Researcher: The target is a DUF771 domain-containing protein from Bacillaceae, possibly a single domain of it: MSKVWWSMQDLKERTGYSEDWLKENILLHPRYRQMLDLENGGFVYYPERKGERWCFIASQMEEFLQKHFRDIFTKKGDTHANQKPLVR

The starting binder is an antibody Fv: VH: QVQLQQSGPRLVRPSQTLSLTCAISGDSISSGYNRWSWIRQSPSRGLEWLGRTPGHSSSRNDYAVSVKSRITVNPDTSRNQFTLQLNSVTPEDTALYYCARVDLGGSSARYAFDYWGQGTLVTVSS VL: QSALTQPASVSGSPGQSITISCTGTSSDVGYYDLVSWYQQHPDKAPKVLLYEVSKRPSGVSSRFSGSKSGNTASLTISGLQAEDQADYHCSSLTETNTWVFGGGTKLTVL

Folding the sequences together gives this model.
Amino acid sequence: MSKVWWSMQDLKERTGYSEDWLKENILLHPRYRQMLDLENGGFVYYPERKGERWCFIASQMEEFLQKHFRDIFTKKGDTHANQKPLVR
Amino acid sequence: QVQLQQSGPRLVRPSQTLSLTCAISGDSISSGYNRWSWIRQSPSRGLEWLGRTPGHSSSRNDYAVSVKSRITVNPDTSRNQFTLQLNSVTPEDTALYYCARVDLGGSSARYAFDYWGQGTLVTVSS
Amino acid sequence: QSALTQPASVSGSPGQSITISCTGTSSDVGYYDLVSWYQQHPDKAPKVLLYEVSKRPSGVSSRFSGSKSGNTASLTISGLQAEDQADYHCSSLTETNTWVFGGGTKLTVL
Repeated sequence: MSKVWWSMQDLKERTGYSEDWLKENILLHPRYRQMLDLENGGFVYYPERKGERWCFIASQMEEFLQKHFRDIFTKKGDTHANQKPLVR
Repeated sequence: QVQLQQSGPRLVRPSQTLSLTCAISGDSISSGYNRWSWIRQSPSRGLEWLGRTPGHSSSRNDYAVSVKSRITVNPDTSRNQFTLQLNSVTPEDTALYYCARVDLGGSSARYAFDYWGQGTLVTVSS
Repeated sequence: QSALTQPASVSGSPGQSITISCTGTSSDVGYYDLVSWYQQHPDKAPKVLLYEVSKRPSGVSSRFSGSKSGNTASLTISGLQAEDQADYHCSSLTETNTWVFGGGTKLTVL
């Protein structure tokens, strides 16, 4: 059965990128935070205190990654395009 | 409780390098949820953002276009602090310098400068 | 010169409401909903009053409210009090993820 809620580890495995890369280029990036954050009507739970865990609605996160792939890797003024993903 | 404590010389000669330090307590510079900035204030230009570091690497720093050729921000995770270096200063760099935090992950005051240092008035004159 | 335009000064009497504007472009104020406002008393560091256009940090009075339309953000102070006499600064994250500030507004309470 496919997971309906992903952890950060699931996201790392499915994308091949480090947690730091994902945070810097997607999750905490102001372009995407406003649409992803559960507080703004999105589908990602952002940990607010030490020890809390990330949670993603899997189907919506997959759709987001597909839809925004070009944006994530082609934006000007960002350095994310210069980093390699984690090796599996 | 987060506190930012600044230190550094208050008088710098033209053409030299302005160097200031911001020590952080109550938070970790390398947590990944914060961005650490330098901002300056002068009567003629008001508040001016200079640059920032994510804290865990200086290769991901961002700088204002106006100072990009002269500025370096250096994080130091072992001392939980970050520094400003501004090269080749002129009297126009005379200003009140602040360090400040942007919290990206908190439930309050995120994507805004929520904690500021006490300010350091730096005079550039011969 | 500041990237964002604020009036240089505003005045009001105790109990009145005043509004301070902050005008930028579609590449800054109009790009994200990431405008913040700061109050600065003489010889003090700025203190955040509002973030994400209209949200108040804990401990900030509900007399402070914010809005944005197009490329202009506004700070409204209702029930003006003597202690509100200060400088007020707006800031916006830009499309290239840099920060810009307004020129500042001196509020005088008469």

Where do they meet?

Modeller: I mark heavy-chain residues H: and light-chain residues L:, leave target residues unprefixed, and number each chain sequentially. The site centres on the largely helical target stretch from E24 to R33. The heavy chain meets E24, L28 and R33, along with loop residues E39, W54 and Q83, while the light chain covers H29, P30 and R31. Every structure here is predicted, and every verdict on binding is computed from those structures rather than measured.

Researcher: What does H:G105R do in CDR-H3?

Modeller: It ranks far higher than the start and becomes the running best. The glycine only grazes R33, P47 and E48, whereas arginine lies against P47 and E48. The long side chain probably helps by reaching a loop that glycine leaves mostly uncovered. Its charge may also suit E48, though no salt bridge appears. The gain comes despite L:E52 now sitting near the similarly charged E39.

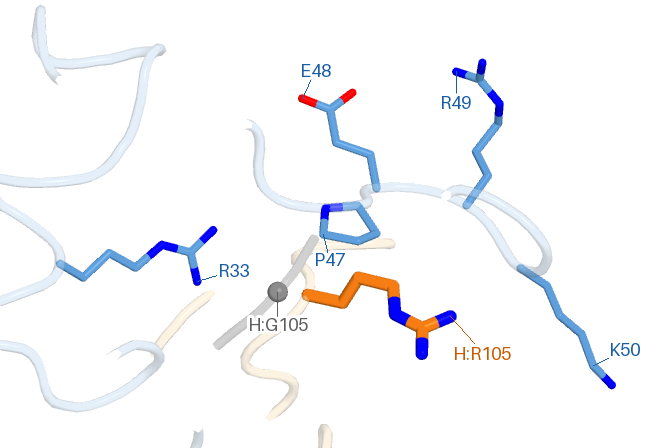
H:G105R, with the old residue in gray, the new one in orange and target residues R33, P47, E48, R49 and K50 in blue. Only one of the repeated predictions is pictured each time, with dashes for its possible hydrogen bonds; the description keeps to bonds found in a majority of the models.

Researcher: With that arginine kept, how does H:Y33E in CDR-H1 fare?

Modeller: This design ranks lower. The tyrosine rests against K23, L28 and W54 and hydrogen-bonds to W54, while glutamate keeps only a faint contact with K23. A small charged group seems a poor substitute for a ring on this largely nonpolar patch. New hydrogen bonds from H:R105 to the P47 backbone and from L:Y31 to R31 do not make up the difference.

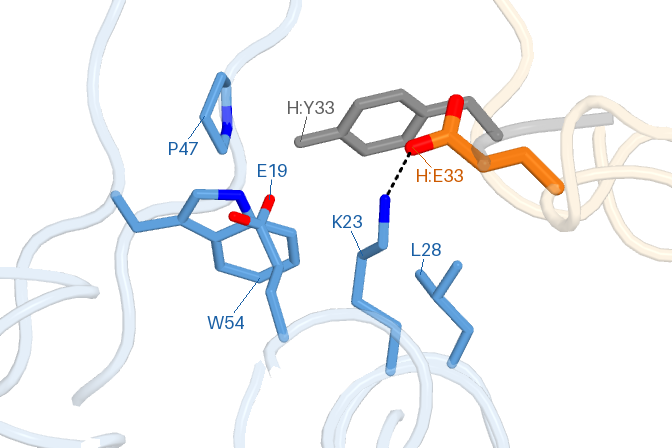
H:Y33E with target residues E19, K23, L28, P47 and W54.

Researcher: And next door, H:G32Y?

Modeller: It comes out behind in the prediction. Glycine just brushes K23 and L28. Tyrosine settles against D20, and H:H56 loses its own contact there, so the ring may simply displace an existing partner. The loop may also prefer glycine's small size or flexibility.

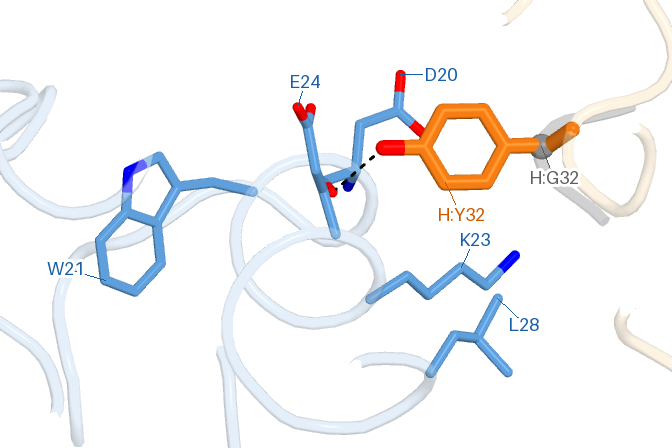
H:G32Y with target residues D20, W21, K23, E24 and L28.

Researcher: Back in CDR-H3, what about H:Y111R?

Modeller: That is expected to hurt badly. The tyrosine hydrogen-bonds to the L28 backbone and to R33, and also lies against R33. With arginine, the prediction finds no reliable arrangement of the complex, so I cannot describe new contacts. Losing the ring while putting a positive charge beside R33 is a plausible cause.

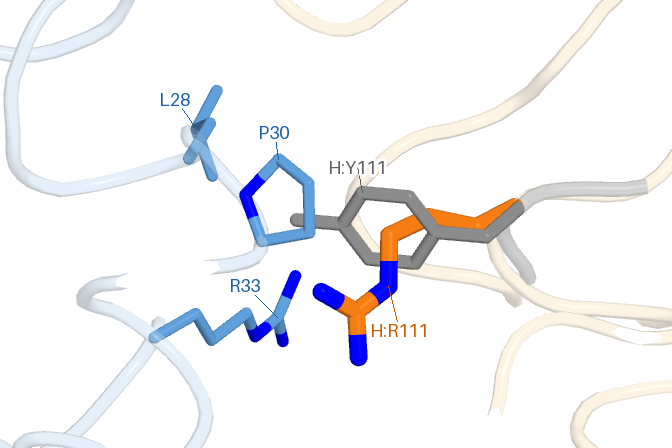
H:Y111R laid onto the earlier design's pose, with target residues L28, P30 and R33.

Researcher: How does H:S59T in CDR-H2 compare?

Modeller: It ranks about level, and the running best keeps serine. Serine has no consistent contact with the target, and threonine only skims H80. L:N97 picks up a contact with D78, but neither addition seems to count for much.

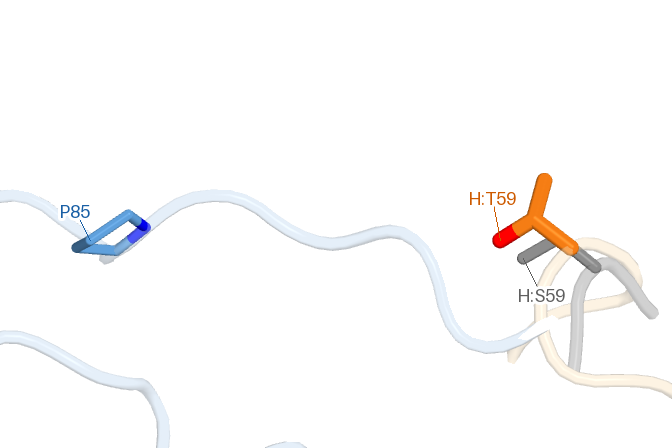
H:S59T with target residue P85.

Researcher: What happens with H:Y111F?

Modeller: The design falls behind the running best. Phenylalanine still sits against R33 and also meets P30, but without the hydroxyl, the hydrogen bonds to L28 and R33 are gone. Elsewhere, H:H56 leaves D20, H:R105 leaves E48, and L:E52 is no longer close to E39. As the drop is smaller than with arginine, I infer that both the ring and its hydroxyl contribute.

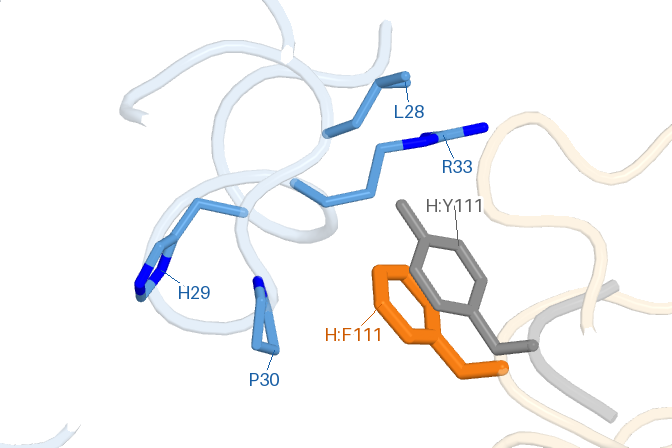
H:Y111F with target residues L28, H29, P30 and R33.

Researcher: On the light chain, what does L:N97T do in CDR-L3?

Modeller: It is expected to help, and it joins H:G105R in the running best. In the preceding best design, the asparagine makes only glancing contact with H29 and P30, while threonine fits against H29. Its compact, branched side chain and methyl group may offer the histidine ring a better surface.

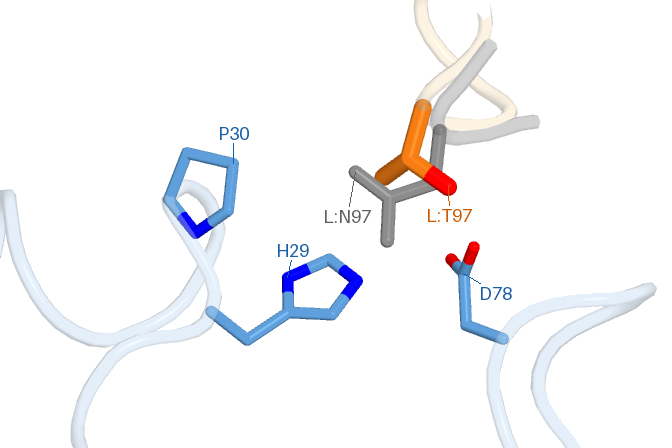
L:N97T with target residues H29, P30 and D78.

Researcher: And L:L93G, in the same loop?

Modeller: That design ranks far lower. Leucine presses against P30, and glycine has no lasting contact with the target. H:R60 also loses its contact with Q83, although L:Y31 gains a hydrogen bond to R31. Proline's nonpolar ring suits a hydrophobic neighbour, and removing the leucine probably leaves a gap in the middle of the site.

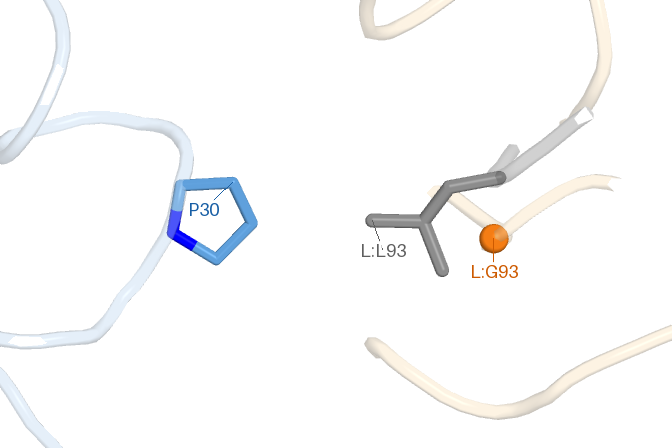
L:L93G with target residue P30.

Researcher: What is the result for H:R60Q in CDR-H2?

Modeller: The ranking is essentially unchanged, so the mutation is not carried forward. Arginine contacts E24 and Q83 and forms a salt bridge with E24. Glutamine lies against E24 and H80, while H:R35 now forms a salt bridge with E24. That handover may explain why the charge at H:60 is dispensable.

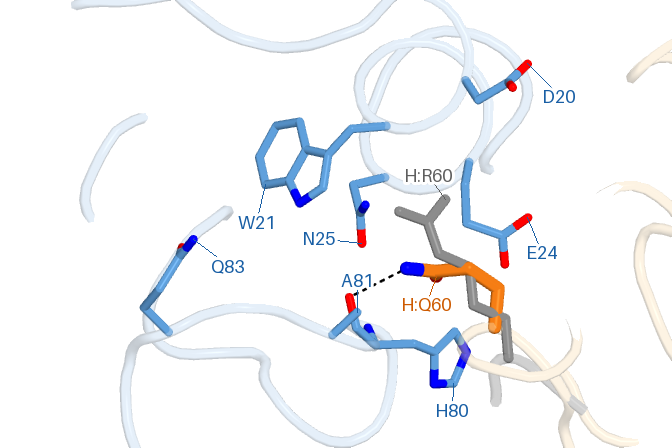
H:R60Q with target residues including E24, H80 and Q83.

Researcher: How about H:S59N?

Modeller: It ranks lower than the running best. Neither serine nor asparagine holds a stable contact with the target here, so the contacts do not explain the drop.

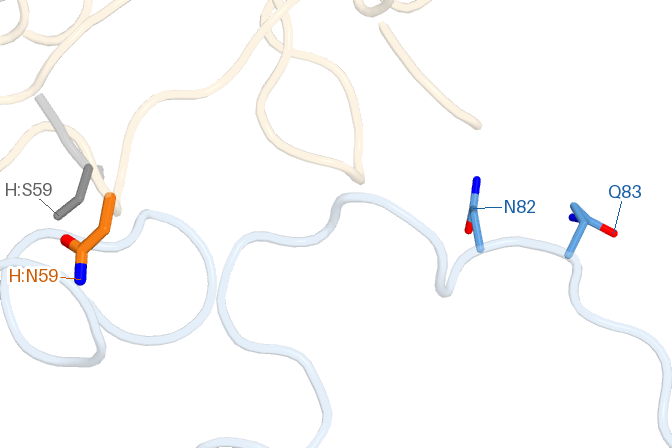
H:S59N with target residues N82 and Q83.

Researcher: What does L:Y32G do in CDR-L1?

Modeller: It comes out far behind in the prediction. The tyrosine covers P30 and R31, and the glycine design cannot be placed on the target with confidence. As with L:L93G, the likely cost is the loss of a large side chain around P30, though a more flexible loop could contribute.

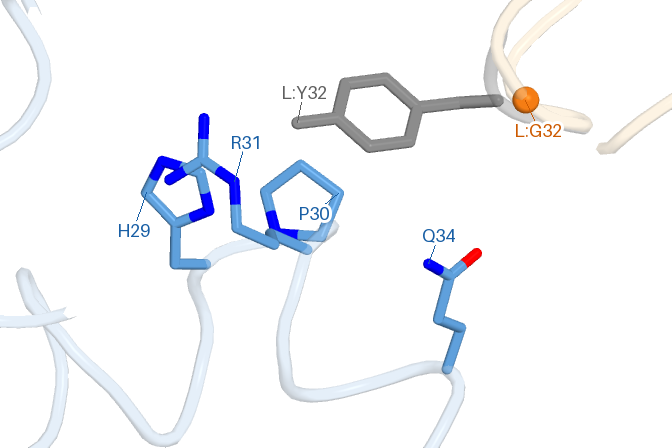
L:Y32G laid onto the earlier design's pose, with target residues H29, P30, R31 and Q34.

Researcher: Where does H:R60N land?

Modeller: About even with the running best, which stays as it is. Asparagine gives up arginine's packing and salt bridge with E24. It instead rests against H80 and hydrogen-bonds to H80 and Q83, with a backbone hydrogen bond to H80 as well. H:R35 again pairs with E24. This looks like an exchange of polar contacts of similar worth.

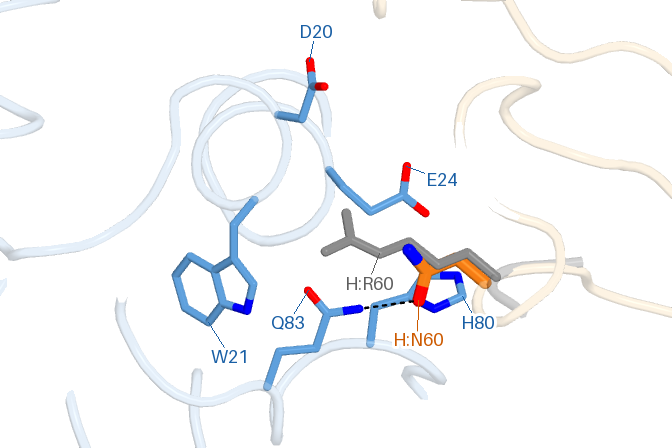
H:R60N with target residues D20, W21, E24, H80 and Q83.

Researcher: And H:R60F at the same position?

Modeller: This one comes out ahead in the prediction and becomes the running best. Phenylalanine keeps arginine's neighbours E24 and Q83 and extends to D20, W21 and H80. H:R35 takes over the E24 salt bridge, L:T96 meets D78, and L:T97 adds P30. Since the H:R35 bridge also appears with glutamine and asparagine, it is unlikely to explain the gain alone. The broad ring, fitting against both the helix and the H80 loop, is the likelier reason.

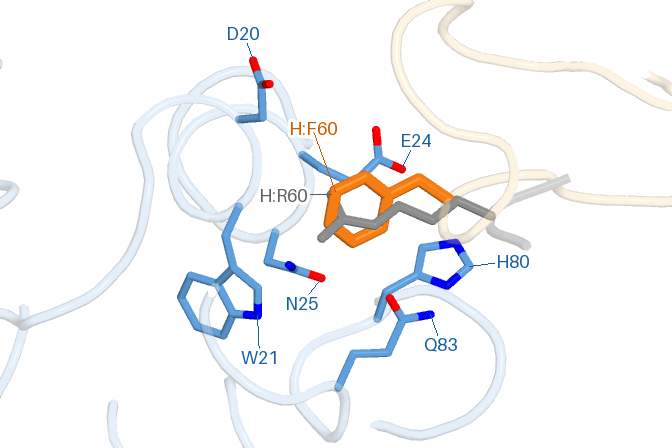
H:R60F with target residues D20, W21, E24, N25, H80 and Q83.

Researcher: On that background, what does H:Y33F do?

Modeller: It makes no appreciable difference to the ranking, and tyrosine stays. Here the tyrosine lies against K23 and W54 and hydrogen-bonds to W54. Phenylalanine loses that bond but contacts K23, L28, P47 and W54, while H:R110 stops packing against R33. Set beside H:Y33E, this suggests that the ring matters more than the hydroxyl at this position.

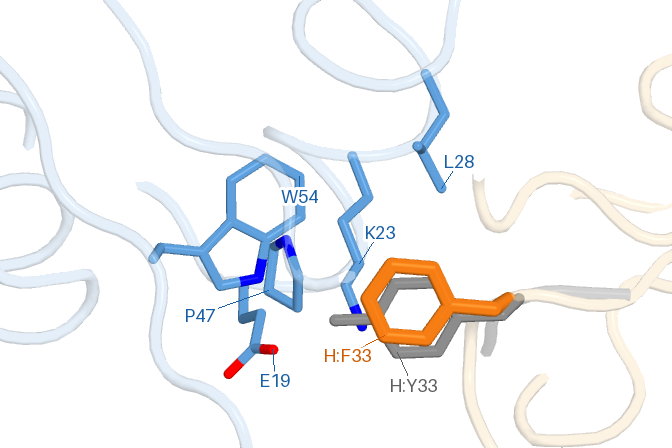
H:Y33F with target residues E19, K23, L28, P47 and W54.

Researcher: What about H:R110F in CDR-H3?

Modeller: The mutation is expected to hurt severely. Arginine forms a salt bridge with E39 and lies alongside R33 despite their shared charge. The phenylalanine design yields no trustworthy model of the complex. Removing the repulsion might look attractive, but the pairing with E39 probably outweighs it, or a rigid ring may not fit.

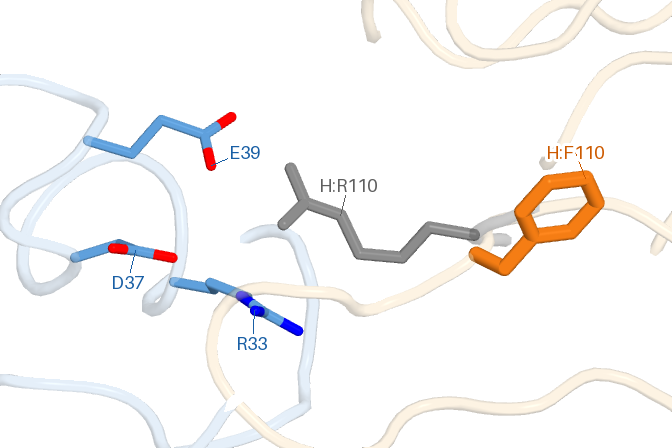
H:R110F laid onto the earlier design's pose, with target residues R33, D37 and E39.

Researcher: How does H:G32S in CDR-H1 fare?

Modeller: It ranks lower. Where glycine hardly reaches K23 and L28, serine sits against K23 and hydrogen-bonds to it. However, neighbouring H:Y33 loses its packing with K23 and W54 and its hydrogen bond to W54, bonding to the P47 backbone instead. H:P54 also gains a contact with E24. Both serine and tyrosine at H:32 thus appear to make their own contacts at another residue's expense.

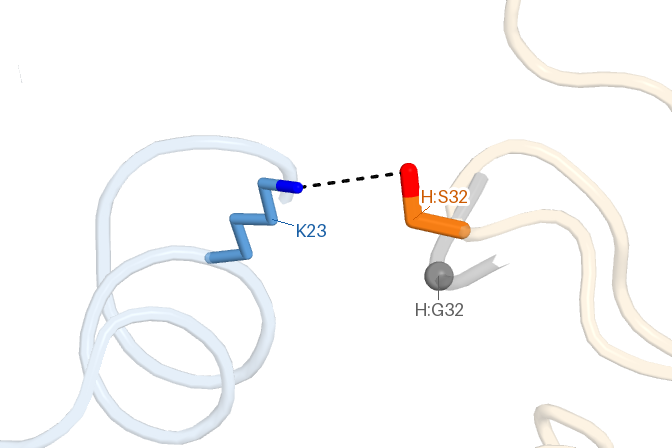
H:G32S with target residue K23.

Researcher: Which design is best overall?

Modeller: The one carrying H:G105R, L:N97T and H:R60F. It ranks far higher than the start, and its interface is predicted with confidence. Its sequence is: VH: QVQLQQSGPRLVRPSQTLSLTCAISGDSISSGYNRWSWIRQSPSRGLEWLGRTPGHSSSFNDYAVSVKSRITVNPDTSRNQFTLQLNSVTPEDTALYYCARVDLRGSSARYAFDYWGQGTLVTVSS VL: QSALTQPASVSGSPGQSITISCTGTSSDVGYYDLVSWYQQHPDKAPKVLLYEVSKRPSGVSSRFSGSKSGNTASLTISGLQAEDQADYHCSSLTETTTWVFGGGTKLTVL

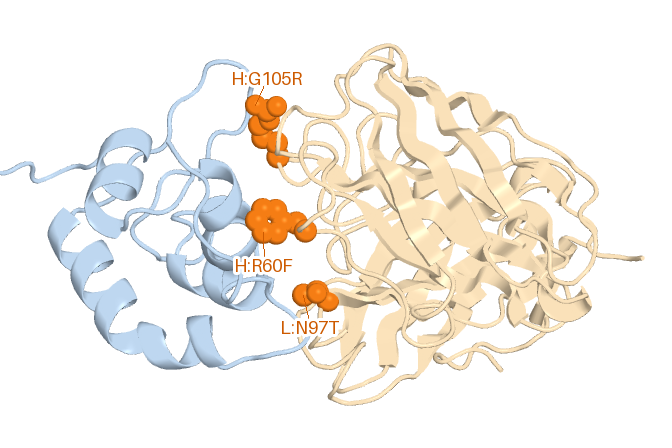
The whole final complex, with the target in pale blue, the binder in pale orange and the side chains that differ from the start as orange spheres.

Researcher: So what does this target want from a binder?

Modeller: The predictions favor close packing around H29, P30 and R31, with an aromatic ring at L:32, a hydrophobic leucine at L:93 and threonine at L:97. In CDR-H3, they favor tyrosine at H:111 for its ring and its hydrogen bonds to L28 and R33, arginine at H:110 to pair with E39, and arginine at H:105 to reach the E48 loop. H:33 does well with either tyrosine or phenylalanine against K23 and W54. At H:60, phenylalanine among W21, E24 and H80 is preferred to the polar residues tried, leaving H:R35 to balance the charge of E24.

They argue against stripping the side chains around P30 down to glycine, putting glutamate at H:33 or arginine at H:111, and trading H:R110 for phenylalanine. H:32 is best left as glycine, and H:59 gains nothing from threonine and does worse with asparagine. An added contact is worth judging by what it does to its neighbours, since several designs gain hydrogen bonds and still rank lower.